# Designing a nanobody against RNA polymerase subunit Rpo6

The target is DNA-directed RNA polymerase subunit Rpo6 from Nitrososphaerota.

Target sequence: MEKEKKDLPSTEYKGLTRYEKARIIGGRALQLSLGAFPLVETRPGDTVIDIAKREFEAGVLPVIIRRKRPDGSYVDIPLQELLEKQTA

Starting nanobody, numbered sequentially rather than by an antibody scheme: QVQLVESGGGLVQPGRSLRLSCAASGYTLSYSTNAWYRQAPGKQRELVASIRIRGKTYYADSVKGRFTISRDNGKNTVYLQMNSLKPEDTAVYYCNVVLGNYWGQGTQVTVSS

Folding the sequences together gives this model.
């Protein structure tokens, strides 16, 4: 009867775009520069961008992506689901 | 109600192995990245390893090649296999589910002669 959810490459959302990735990493780097604790190990010489990238690659950022549909409505997608599709 | 229960910690000699388990109830672990963190006395909590929804893994540099994270979806349990343990691995190890920010109470690992 019902379809498996795992096999839904919906036309409502594509994988994460380069622009979305850049915004996620940039926004997290800003949080780190304002004193947020890193979620991952830090290394001597890290910039806040380096740390944010590592957090992104570890998949530990609890981010929801809001995308607008053509009809003007919204869909909210956990970053973690978009990481599993592809990097655009 | 979501519960994460860690087990498998203990006192071991350097060079030995331990396997940590985190059994989840009230949440299906494969719906989120799962992670193991550790916190040594007087230090900040740090990420040890993570496993994504479809199984891609990440490891901190300090444990790469020695630790392996895995998940058994049928048992709704995430594991951390810790080989070649060193005294600097001594810490409380915590299981974490990223989506929803759920945490276990932790399990102590002590590596000493």
């Amino acid at each position: 009867m019902e379809k498996e959810k795992k096999d839904l490459p919906s036309t409502e959302y594509k994988g994460l775009t380069r622009y979305e990735k850049a915004r996620i990493i940039g926004g997290r780097a800003l949080q780190l520069s304002l004193g947020a604790f890193p979620l991952v190990e830090t290394r001597p010489g890290d910039t806040v961008i380096d740390i944010a990238k590592r957090e992104f690659e570890a998949g530990v950022l609890p981010v929801i992506i809001r995308r607008k549909r053509p009809d003007g409505s919204y869909v909210d997608i956990p970053l973690q689901e978009l990481l599993e599709k592809q990097t655009a | 109600q979501v519960q994460l229960v860690e087990s498998g910690g203990g006192l071991v000699q350097p060079g030995r192995s331990l396997r940590l388990s985190c059994a989840a109830s009230g949440y299906t672990l494969s719906y989120s990245t799962n992670a193991w963190y550790r916190q040594a006395p007087g230090k900040q909590r740090e990420l040890v390893a993570s496993i994504r929804i479809r199984g891609k893994t990440y490891y901190a540099d300090s444990v790469k090649g020695r630790f392996t994270i895995s998940r058994d979806n049928g048992k709704n349990t995430v594991y951390l296999q810790m080989n070649s343990l060193k005294p600097e691995d001594t810490a409380v190890y915590y299981c974490n589910v990223v989506l929803g920010n759920y945490w276990g109470q932790g399990t102590q690992v002590t590596v000493s002669s």

All structures and outcomes here are computed, not measured, so real binding may differ.

## Round 1: R52G

Relative to the starting design, our first incumbent, R52G is predicted to make the nanobody a far poorer binder. Its CDR2 residue Arg52 hydrogen-bonds to the backbone of target Glu57 and lies against target Leu83 and Glu84. With glycine, the complex cannot be modelled reliably. The likely lesson is that this site needs a side chain to fill it, and we keep arginine.

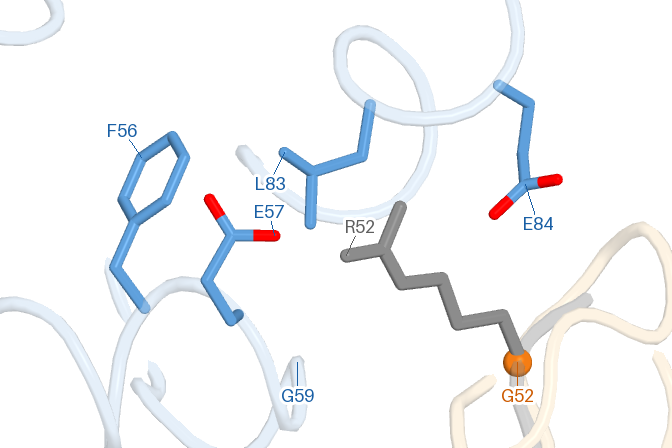
R52G overlaid on the earlier pose near target Glu57, Leu83 and Glu84, with the old side chain gray, the new one orange and target residues blue. Dashes in these pictures mark polar contacts in a single prediction; the description keeps to bonds found in a majority of the models.

## Round 2: V98R

Binding-wise, the V98R variant is predicted to be severely impaired. In the binder's CDR3, Val98 rests against target Val60, Pro62 and Gln80. Arginine leaves no dependable binding arrangement, probably because a long, charged side chain suits this largely nonpolar patch badly. Valine stays.

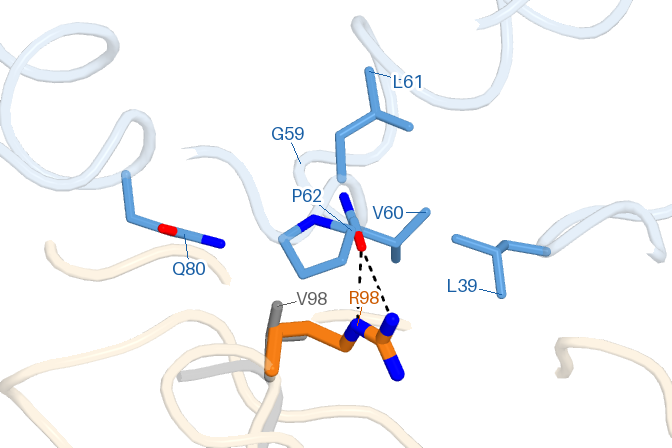
V98R beside target Val60, Pro62 and Gln80.

## Round 3: Y58R

Relative to the incumbent, Y58R is expected to bind far worse. The binder's Tyr58, in CDR2, leans on Arg54 and Ala58 in a target helix. The variant's position on the target is uncertain, but replacing an aromatic ring with a positive charge beside the target's arginine plausibly costs packing and adds repulsion. We discard it.

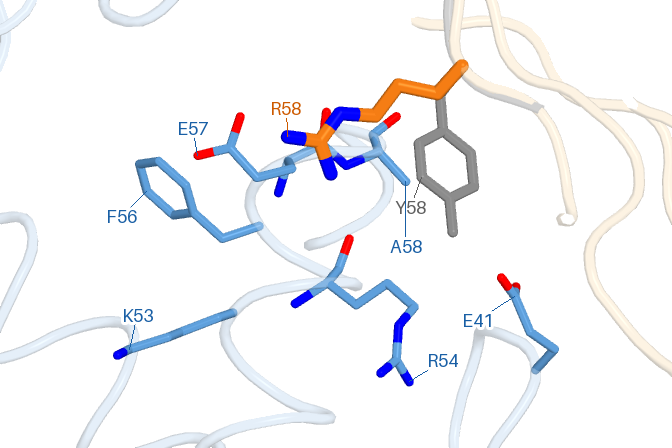
Y58R overlaid on the earlier pose near target Arg54, Glu57 and Ala58.

## Round 4: L99S

L99S is predicted to make the nanobody a better binder than the incumbent. Leu99 in CDR3 touches target Pro78, whereas serine only grazes target Gln80. Elsewhere, binder Tyr58 reaches target Val40, and binder Ser62 gains a backbone hydrogen bond with target Glu41. Since the local contact shrinks, the benefit may be indirect, with a smaller residue letting the nanobody settle differently. L99S becomes the incumbent.

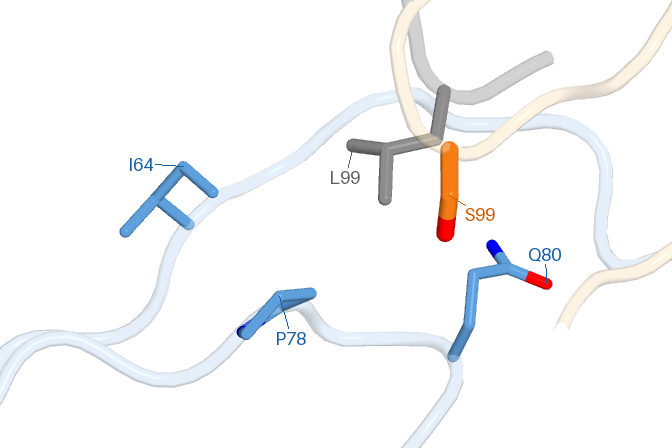
L99S beside target Pro78 and Gln80.

## Round 5: T33L/I53N

Binding-wise, the T33L/I53N variant is predicted to be greatly impaired. The binder's Thr33, in CDR1, sits against target Gly59 and hydrogen-bonds to its backbone and to target Gln80. Ile53, in CDR2, contacts target Gln80 and Glu84. The pair of substitutions removes a hydroxyl and a nonpolar surface, and no trustworthy complex emerges. Either loss could be responsible, and neither substitution is kept.

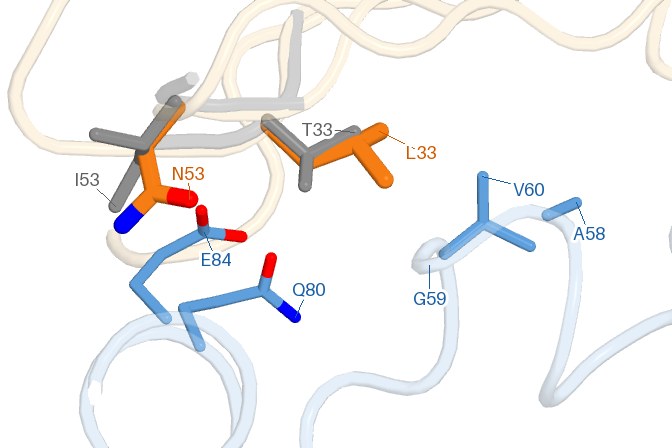
T33L/I53N overlaid on the earlier pose near target Gly59, Gln80 and Glu84.

## Round 6: R52L/K56R

Relative to the incumbent, R52L/K56R is expected to bind better. At binder position 52, leucine gives up arginine's hydrogen bond to the target Glu57 backbone but nestles against target Gly59, Leu83 and Glu84. Nearby in CDR2, Arg56 retains lysine's salt bridge to Glu57 and adds a hydrogen bond to that residue's backbone, along with packing and a backbone hydrogen bond at Glu84.

Binder Ile53 also gains a backbone hydrogen bond with Glu84, while a few contacts lapse, including the bond from binder Thr33 to target Gln80. A closer grip of CDR2 around Glu84 may explain the gain, though we cannot credit either substitution alone. Both join the incumbent.

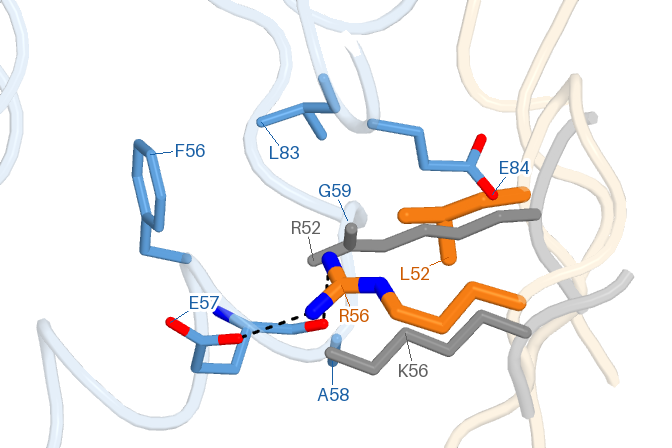
R52L/K56R among target Glu57, Gly59, Leu83 and Glu84.

## Round 7: S32L/I53L

Relative to the incumbent, S32L/I53L is predicted to yield a much poorer binder. Ser32 in CDR1 just brushes target Gln80, and leucine finds no lasting contact. At binder position 53, leucine preserves isoleucine's contact with target Glu81 and its backbone hydrogen bond to Glu84, but loses Gln80. Binder Thr33 also comes away from target Gly59. That disruption may matter, though we cannot say which substitution causes it. Both are dropped.

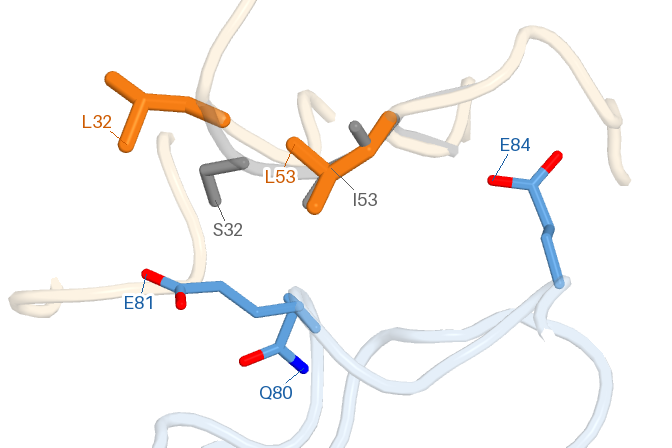
S32L/I53L near target Gln80, Glu81 and Glu84.

## Round 8: S32D

Binding-wise, the S32D variant is predicted to be impaired. Aspartate loses serine's faint contact with target Gln80, and the nanobody shifts. Its framework residues Tyr37 and Arg45 now meet target Phe37, and Tyr37 hydrogen-bonds to the target Pro38 backbone, but binder Thr33 again leaves target Gly59. The new contacts apparently fail to make up for that loss, so we retain serine.

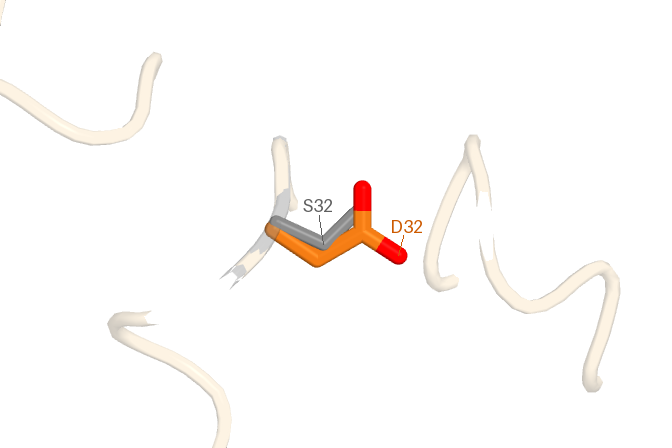
S32D with the old binder overlaid on the new pose, where no target residue is near enough to be drawn.

## Round 9: S50D

Relative to the incumbent, S50D is expected to bind much worse. The binder's Ser50, in CDR2, hydrogen-bonds to the backbone of target Ala58, and with aspartate the model finds no convincing complex. A serine hydroxyl can donate to a backbone carbonyl, whereas a charged carboxylate cannot and is costly to bury. This probably explains the result, and serine stays.

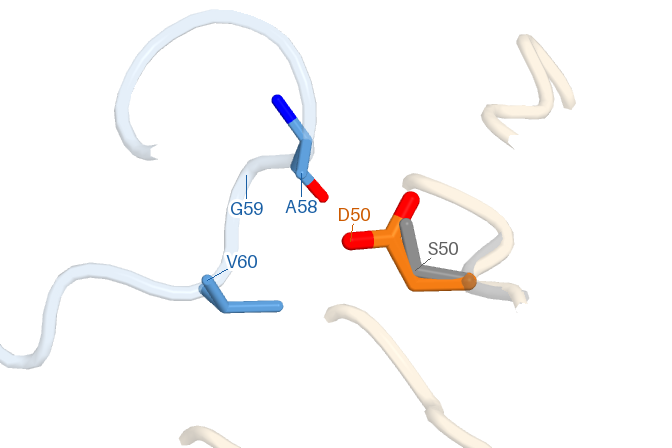
S50D overlaid on the earlier pose near target Ala58, Gly59 and Val60.

## Round 10: L52M

L52M is predicted to leave the nanobody about as good a binder as the incumbent. Like leucine, methionine touches target Gly59 and Glu84, but it trades Leu83 for Ala58. Binder Tyr58 also picks up a hydrogen bond to target Glu41. One sizeable nonpolar side chain seems able to stand in for another, and with no clear gain we keep leucine.

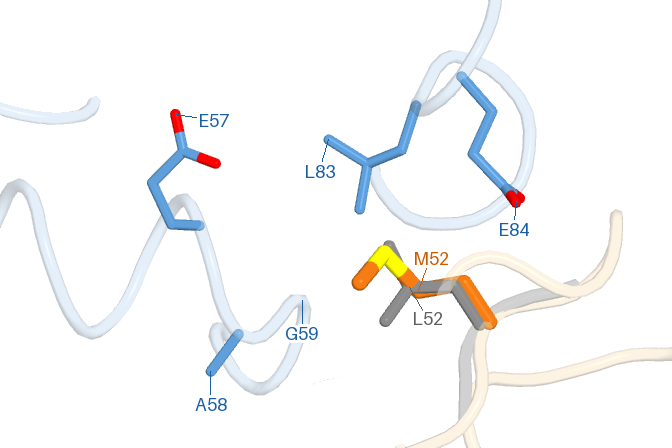
L52M among target Ala58, Gly59, Leu83 and Glu84.

## Round 11: R56D

Binding-wise, the R56D variant is predicted to be badly impaired. The binder's Arg56 spans target Glu57 and Glu84, forming a salt bridge with the former. Aspartate gives no reliable placement on the target. It is shorter and would bring a negative charge close to both glutamates, so lost reach and repulsion are likely causes. Arginine remains.

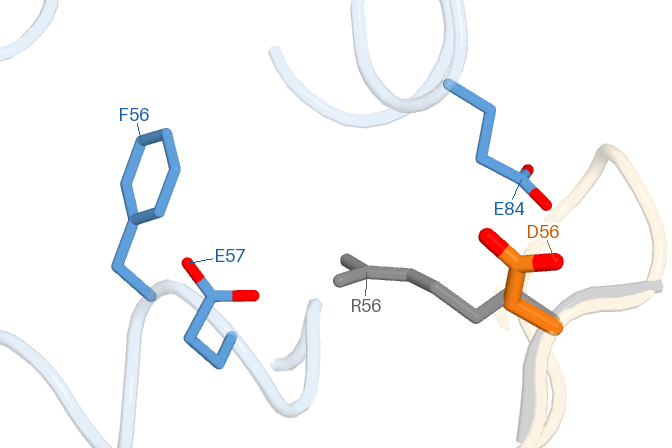
R56D overlaid on the earlier pose near target Glu57 and Glu84.

## Round 12: S32D/L52R

Relative to the incumbent, S32D/L52R is expected to bind about the same. Binder Asp32 skims target Gln80, as serine does. The restored Arg52 lies against target Gly59 and Leu83, hydrogen-bonds to the Leu83 backbone and forms a salt bridge with Glu84. Binder Thr33 regains its bond to Gln80, while binder Ile53 and Gly55 lose their backbone bonds to Glu84.

Since S32D alone is unfavorable, arginine appears to offset it here. Position 52 therefore need not be strictly nonpolar. The incumbent is unchanged.

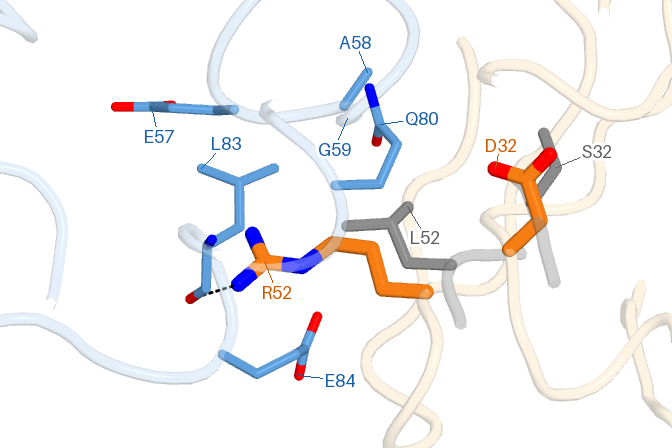
S32D/L52R near target Gly59, Gln80, Leu83 and Glu84.

## Round 13: L52F

Relative to the incumbent, L52F is predicted to give a roughly equivalent binder. Phenylalanine keeps leucine's contacts with target Gly59, Leu83 and Glu84 and adds Ala58. Binder Arg54 gains a hydrogen bond to the Leu83 backbone, while binder Arg56 loses its salt bridge to target Glu57. The site seems to accept a ring without rewarding it, so leucine stays.

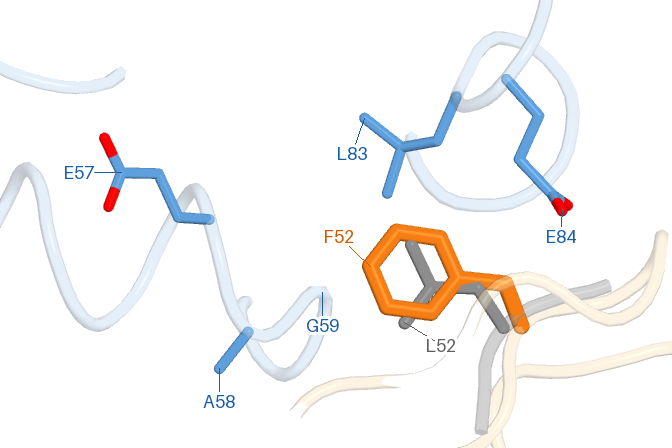
L52F among target Ala58, Gly59, Leu83 and Glu84.

## Round 14: Y58W

Binding-wise, the Y58W variant is predicted to be improved. Tryptophan maintains tyrosine's contacts with target Arg54 and Ala58 and extends to Val40 and Glu57. An unfavorable approach between binder Lys64 and target Arg43, both positive, also disappears. The larger ring system probably helps by covering both the helix and the adjacent loop, which fits the poor showing of arginine here. Y58W joins the incumbent.

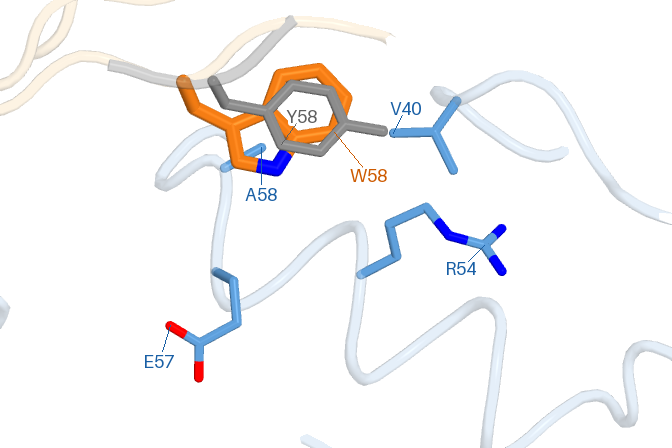
Y58W against target Val40, Arg54, Glu57 and Ala58.

## Round 15: R54S

Relative to the incumbent, R54S is expected to bind far worse. The binder's Arg54, in CDR2, lies along target Glu84 and Lys85 and makes a backbone hydrogen bond with Glu84. Serine keeps that bond, adds another to Glu84 and removes the like-charge pairing with Lys85.

However, the packing against Lys85 goes too, and binder Gly55 and Arg56 lose their hold on Glu84. We infer that arginine supports the arrangement of the whole loop, which outweighs its awkward charge. It is retained.

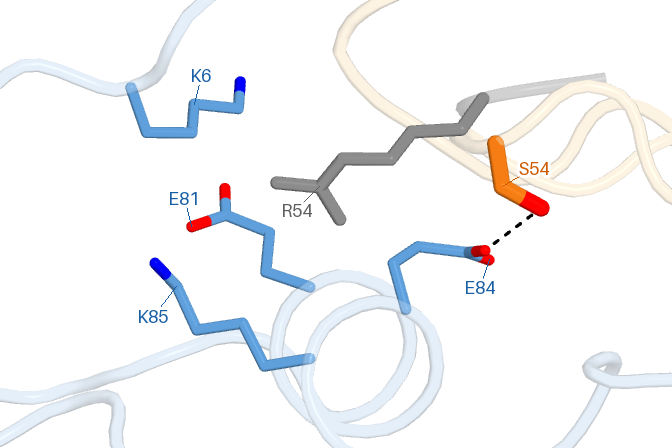
R54S beside target Glu81, Glu84 and Lys85.

## Round 16: V98P

V98P is predicted to make the nanobody a far poorer binder than the incumbent. Binder Val98 contacts target Val60 and Pro62, whereas proline reaches only Val60. Farther away, binder Ile53 loses target Gln80, Gly55 its backbone bond to target Glu84, and Trp58 its contact with target Arg54. Proline's rigid backbone may distort CDR3 and unsettle the interface, so being nonpolar seems insufficient here. We keep valine.

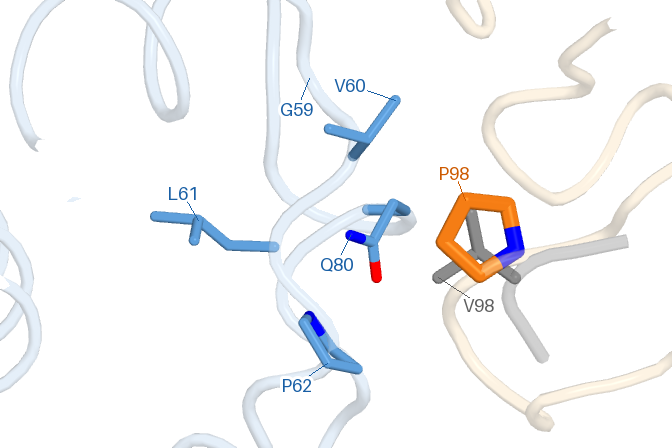
V98P beside target Val60 and Pro62.

## What Rpo6 wants from a binder

The best design overall carries R52L/K56R/Y58W/L99S. It is predicted to bind far better than the starting nanobody, and its interface is modelled with confidence.

Final sequence: QVQLVESGGGLVQPGRSLRLSCAASGYTLSYSTNAWYRQAPGKQRELVASILIRGRTWYADSVKGRFTISRDNGKNTVYLQMNSLKPEDTAVYYCNVVSGNYWGQGTQVTVSS

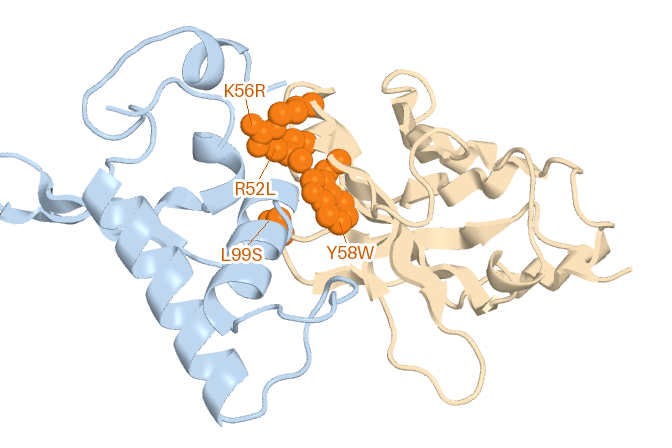
The final complex, with the target pale blue, the binder pale orange and side chains that differ from the start as orange spheres.

The predictions favor an interface led by CDR2, with binder residues 53 to 56 holding target Glu84 through backbone hydrogen bonds. They favor arginine at binder positions 54 and 56, although the Arg56 salt bridge to target Glu57 is absent from the final model. Position 52 needs bulk, with leucine, methionine, phenylalanine and arginine all workable in the settings tried. Position 58 does best with a broad aromatic side chain spanning target Val40, Arg54, Glu57 and Ala58.

Small hydroxyl-bearing residues suit the target backbone, with binder Ser50 bonding to Ala58 and Thr33 to Gly59. Thr33 and Ile53 look worth keeping, though neither was changed alone. In CDR3, the predictions favor compact, nonpolar Val98 against target Val60 and Pro62, and serine over leucine at position 99. The framework adds support that no substitution tested: binder Gln44 meets target Phe37, Leu47 meets Val40 and Val60, and Asp61 forms a salt bridge with Arg43.

The predictions argue against shrinking binder position 52 to glycine or 54 to serine, placing aspartate at 50 or 56, and putting arginine at 58 or either arginine or proline at 98. Serine is the safer choice at 32, where aspartate is tolerated only alongside Arg52.